Engineer: A phenylalanine on one of the target's strands lies amid the binding site on the laminin G-like domain of rat collagen alpha-1(V). The target sequence is: DVAYRVSKDAQLSMPTKQLYPESDFPEDFSILTTVKAKKGSQAFLVSVYNEQGIQQLGLELGRSPVFLYEDHTGKPGPEEYPLFPGINLSDGKWHRIAISVYKKNVTLILDCKKKITKFLNRGDHPIIDVNGIIMFGSRILDDEIFEGDIQQLLFVSDHRAAYDYCEHYSPDC

The starting minibinder, 78 residues long, is: GLFQIFFLPDFIFIVLIDDDGNAALARKPQLPNGRLDLNKPIAREPGEIEAILDEAEEYVDPDSESVRRAREYLERAR

Co-folded model of the target and the binder:
Amino acid sequence: DVAYRVSKDAQLSMPTKQLYPESDFPEDFSILTTVKAKKGSQAFLVSVYNEQGIQQLGLELGRSPVFLYEDHTGKPGPEEYPLFPGINLSDGKWHRIAISVYKKNVTLILDCKKKITKFLNRGDHPIIDVNGIIMFGSRILDDEIFEGDIQQLLFVSDHRAAYDYCEHYSPDC
Amino acid sequence: GLFQIFFLPDFIFIVLIDDDGNAALARKPQLPNGRLDLNKPIAREPGEIEAILDEAEEYVDPDSESVRRAREYLERAR
């Protein structure tokens, strides 16, 4: 119900370490978010950069959403980022979007119903650096910014949480 | 653990729950450039956490998983 309207002039970022002050980034995790993206937009909702300024994690919302993930060795490369064709997350409507990352799989769960799993060609012990920055609604050197409303964003260090979004993590369901 | 960010019209509310169930909370105003106020660190002391949580529950569902876990932590820390 309460939501933040993100616009072109907004720049939301913080050191990733503020969210992971005493821990490493989990190898397996869930991302849960409730958003209404501007119709026709194609932009990153969240972007995590390592200390060297290289983007290691991101979720691009749009007509064919992209899950950007590169571990410390650069795997997968851009040609192998998971893509979800046929899914339009920028249709101007509210969506509950859950991402489950488990071993070499990423699963998109849309509106607590539609589930799509893609191969995530990462290493066996992937590292996402927490010594960089996390940005919301944009990424560095990209003119495309997220425009729309964001209600919430959760990262959970349990890949199973994505499957319980509507039951345990979104009380408005 | 988990973290949850609530995006509210005038500020951002953050709840962090570590693997042991310990909570840390922040209420961060959105600066004009969109950056968080770096001078207001995430609160870890139970009294500070309670004050932030009391304010937050006027804006967010107290049954939210992160908020519920933060309340459980405060009960253990008293």

Analyst: That is target F136. Beside it, the binder's first strand pairs with the backbone of target Q151, L153 and F155. Every structure and effect on binding here is computed, not measured.

Engineer: Is binding lost with F3I+F7H?

Analyst: Yes, predicted binding declines. Originally, binder F3 rests against target L19, Y20 and F155, and binder F7 against a patch including target Y4, F136 and I150. The mutant cannot be placed reliably, so its contacts are unknown. The start remains the running best.

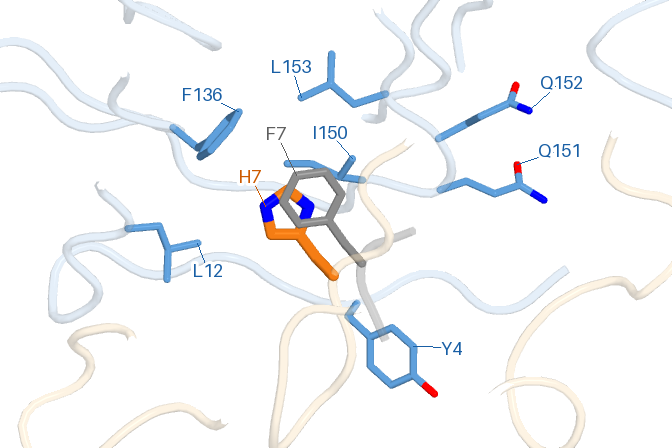
F7H is shown near target Y4, F136 and I150, with the old side chain gray, the new one orange and target residues blue. In every panel, a dashed line is a polar contact in that particular model; a bond that most other predictions lack is treated as absent in the text.

Engineer: Does I5Y+Q30T+D61R make the binder stickier?

Analyst: No, it is modelled as less sticky. Binder Y5 keeps target F136 and adds M14 and L19, but T30 loses the hydrogen bond to target Y4, and R61 only grazes target P171. Those losses may outweigh the added packing.

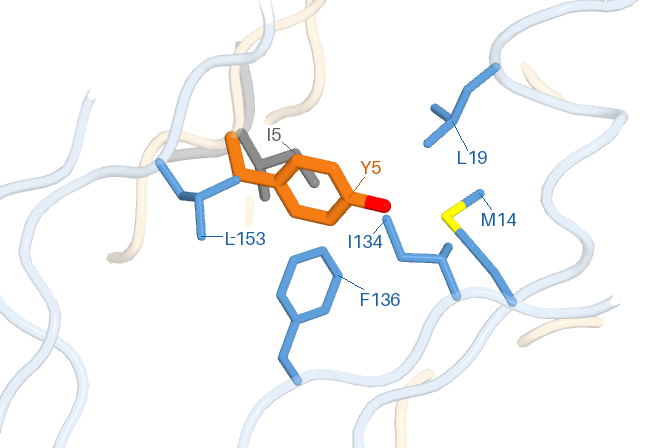
I5Y is shown with target M14, L19 and F136.

Engineer: Does Q4D+S64V bind better or worse than the running best?

Analyst: Far better, by prediction, and it becomes the running best. Binder D4 keeps the hydrogen bond to target Q152 and now packs against it too. Where binder S64 skimmed target P171, valine nestles against both Y169 and P171, rings that plausibly suit a nonpolar neighbour. Binder L2 and F6 also gain packing. Neither mutation can take sole credit.

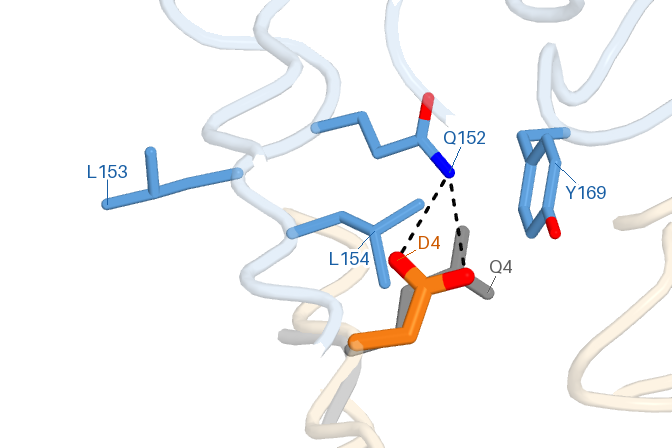
Q4D is shown with target Q152 and L154.

Engineer: Should F7I+L8K+D61A go into affinity maturation?

Analyst: No, it is predicted to undermine binding severely. Of the phenylalanine's partners, binder I7 keeps only target I150, and the backbone hydrogen bond to Q151 goes. Binder K8 gives up target V2, while position 61 stays marginal. This end of the strand seems to loosen.

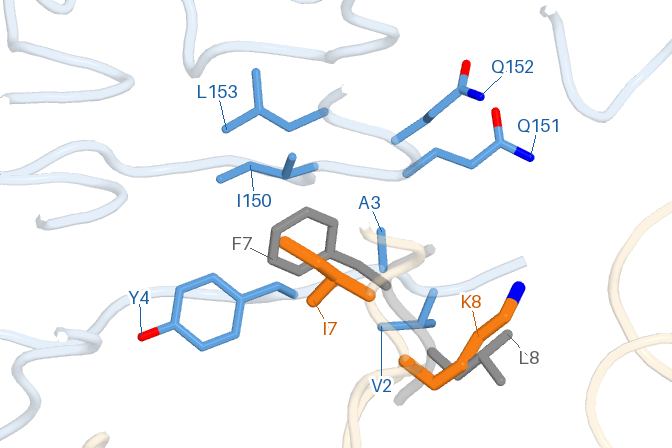
F7I+L8K is shown with target V2, Y4, I150 and Q151.

Engineer: What is the expected effect of D54R+D63R?

Analyst: It is expected to diminish binding greatly. Binder position 54 has no lasting contact either way. Binder D63 hardly met target H168, whereas R63 hydrogen-bonds to target Q151 and Q152. Binder F7 stops packing on those two, despite gains elsewhere, which suggests an unfavorable rearrangement.

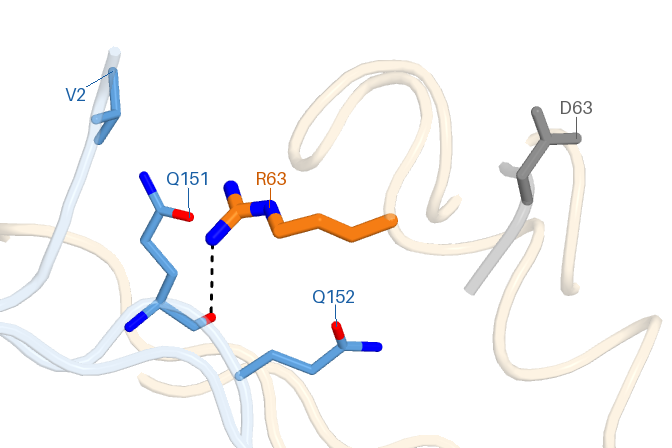
D63R is shown with target Q151 and Q152, with the old binder laid onto the new pose.

Engineer: Is binding lost with F7Y+L8Q+V64L?

Analyst: Yes, computed binding declines. Binder Y7 keeps the backbone bond but loses packing on target Y4, Q152 and L153, perhaps because its hydroxyl fits poorly. Binder Q8 lets go of target V2. Binder L64 adds target S170, without rescuing the mutant.

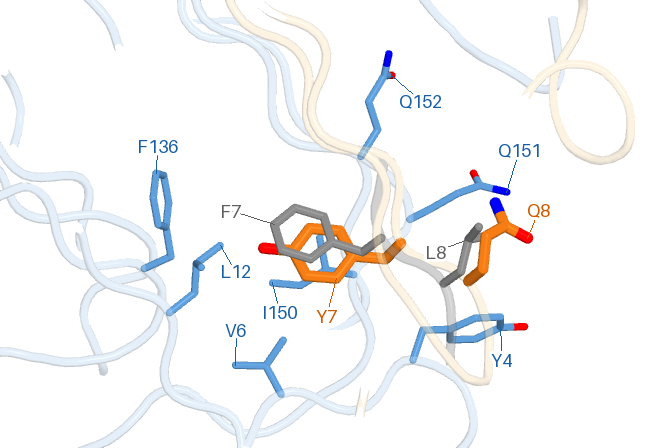
F7Y+L8Q is shown with target Y4, I150 and Q151.

Engineer: Does F7S+I14V+L16D make it stickier?

Analyst: No, far less sticky in the prediction, and no dependable pose emerges. Serine removes the ring of binder F7, valine shortens the lightly touching I14, and aspartate puts a charge where L16 met target L19 and P21. Lost hydrophobic packing is a likely cause.

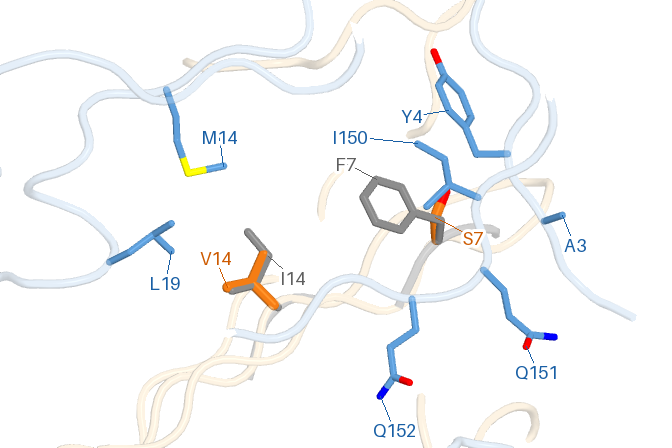
F7S+I14V is laid onto the earlier pose, beside target Y4, M14, L19 and I150.

Engineer: Is F7N+P9F better or worse than the running best?

Analyst: Its predicted binding is far worse, again with no trustworthy placement. Binder P9 only brushed target A3 and Y4, and a ring there apparently cannot make up for a small polar residue replacing F7.

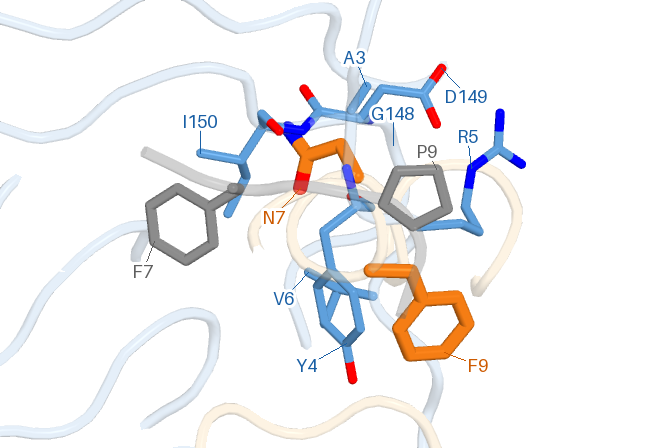
F7N+P9F is laid onto the earlier pose, beside target A3, Y4 and I150.

Engineer: Should K28Y+N39S+D63R go into affinity maturation?

Analyst: Yes, it is predicted to boost binding and becomes the running best. Binder Y28 comes just within reach of target M14 and Q18, while S39 drops the asparagine's faint contacts. This time binder R63 lies against target C173 and hydrogen-bonds to its backbone. D63R also appeared in a much poorer mutant, so its role seems to depend on accompanying mutations.

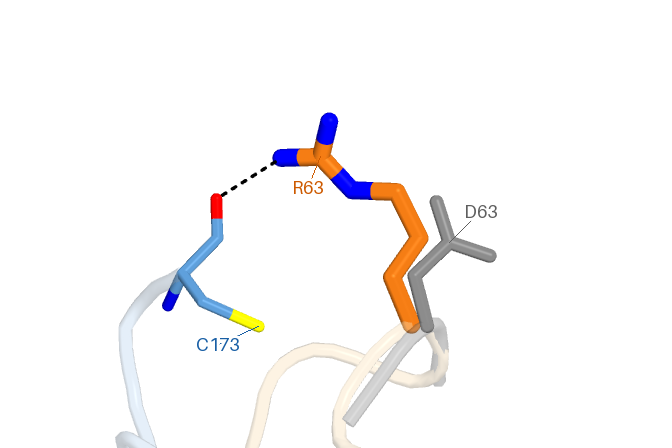
D63R is shown with target C173.

Engineer: What effect should I expect from F3Y+R44Y?

Analyst: Expect sharply diminished binding. Binder Y3 retains the phenylalanine's contacts, and position 44 still just skirts target P21. Binder L2 trades target V156 for Y169, and binder F6 loses target P171, but the contacts do not explain so large a drop.

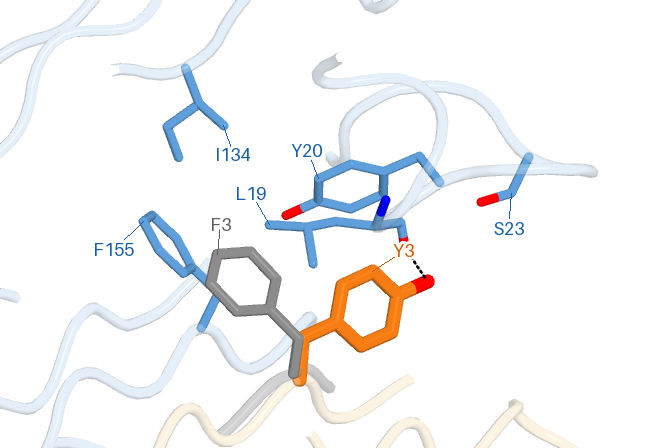
F3Y is shown with target L19, Y20 and F155.

Engineer: Is binding lost with F3I+L16F?

Analyst: No, predicted binding is about preserved, and the running best stays. Binder I3 loses packing on target F155, and F16 on target P21, while binder I5 picks up target L19, L153 and F155, possibly compensating. Tolerance of F3I here points toward F7H as the first mutant's problem, without proving it.

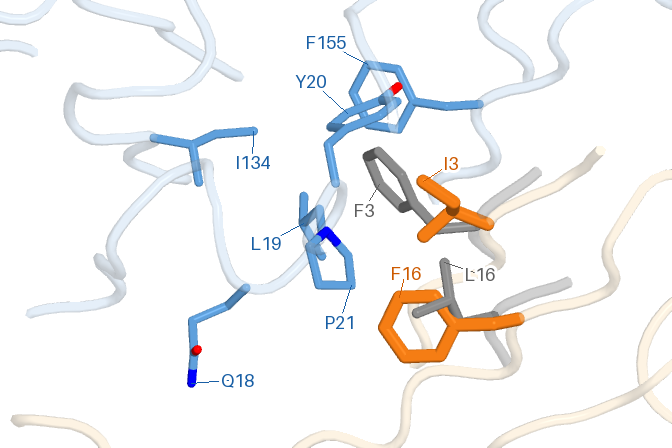
F3I+L16F is shown with target L19, Y20, P21 and F155.

Engineer: Does F7V+I14T+R35M make it stickier?

Analyst: No, it is modelled as much less sticky. Binder V7 keeps the backbone bond and reaches target Y4, but loses Q152 and L153. The more polar binder T14 leaves target M14, and binder F3 stops packing on target Y20 and F155. Binder M35 gains target A10, apparently too little in return.

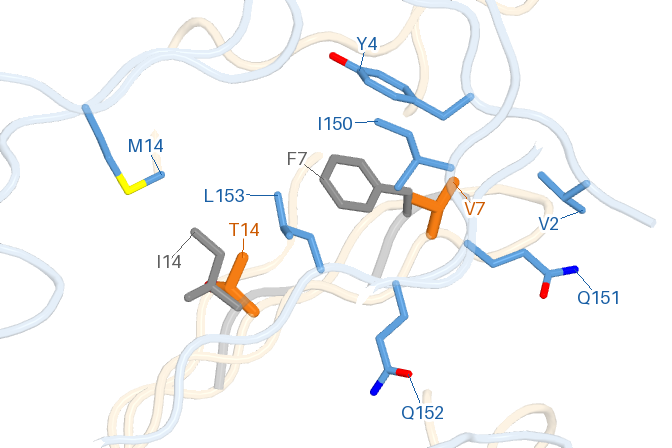
F7V+I14T is shown with target Y4, M14, I150 and L153.

Engineer: Does Q30I+D61S leave binding better or worse?

Analyst: Better, as computed, making it the running best. Binder Q30 had no stable contact by this stage, whereas isoleucine meets target Y4 and L12, a good hydrophobic match. Binder S61 keeps the backbone bond to target P171 and adds a hydrogen bond to the backbone of C173. Binder F7 also regains target F136. Either mutation, or both, may be responsible.

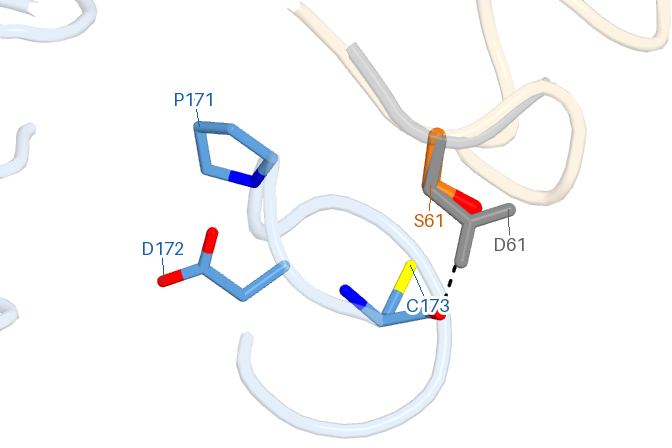
D61S is shown with target P171, D172 and C173.

Engineer: Should I5L+I30R go into affinity maturation?

Analyst: No, it is predicted to undermine binding. Binder L5 makes the same contacts as isoleucine, but the charged R30 gives up packing on target Y4 and L12. Binder F7 also loses target L12 and F136. The contacts implicate the arginine, though leucine's different shape may contribute.

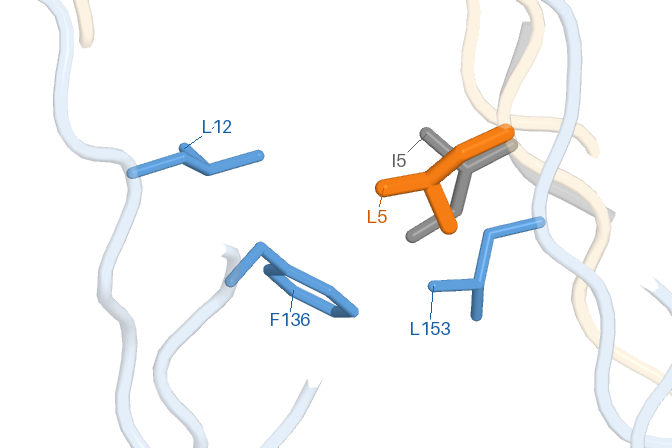
I5L is shown with target L12, F136 and L153.

Engineer: In short, what is the expected effect of L2E+L8S+Y28F?

Analyst: Essentially none is expected, so it is not carried forward. Binder E2 holds target V156 but loses L154, binder S8 barely reaches target V2, and position 28 remains peripheral. New hydrogen bonds from binder E65 to target H168 and Y169 may offset lost packing, including that of binder V64.

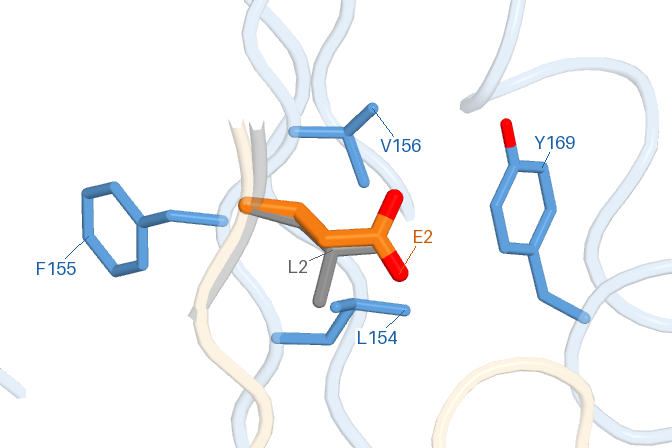
L2E is shown with target L154 and V156.

Engineer: Which design is best overall?

Analyst: The one carrying Q4D+K28Y+Q30I+N39S+D61S+D63R+S64V. It is predicted to bind far better than the start, with a confidently modelled interface. Its sequence is: GLFDIFFLPDFIFIVLIDDDGNAALARYPILPNGRLDLSKPIAREPGEIEAILDEAEEYVSPRVESVRRAREYLERAR

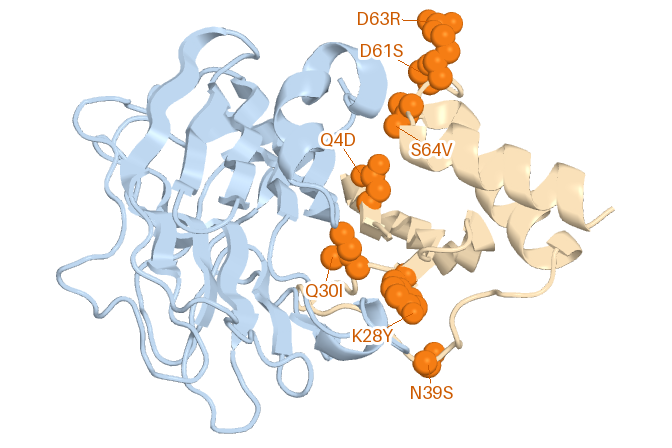
The whole final complex shows the target in pale blue and the binder in pale orange, with side chains that differ from the start as orange spheres.

Engineer: What does this target want from a binder?

Analyst: The predictions favor a strand paired with target Q151, L153 and F155, bearing hydrophobic side chains at binder positions 3, 5 and 7. Binder F7 looks central: every mutant replacing it fares worse, although none changes it alone. Position 5 does best as isoleucine, and position 3 accepts phenylalanine or, alongside L16F, isoleucine.

Around that strand, they favor nonpolar binder residues at 14 and 16 against target M14, L19 and P21, at 30 against target Y4 and L12, and at 64 against target Y169 and P171. The best design also has hydrogen bonds from binder D4 to target Q152 and from binder S61 to target C173. Binder positions 2, 8 and 28 seem more forgiving. On the evidence of combined mutations, avoid replacing F7, putting polar or charged residues at 14, 16 or 30, and the pairs F3Y+R44Y and D54R+D63R.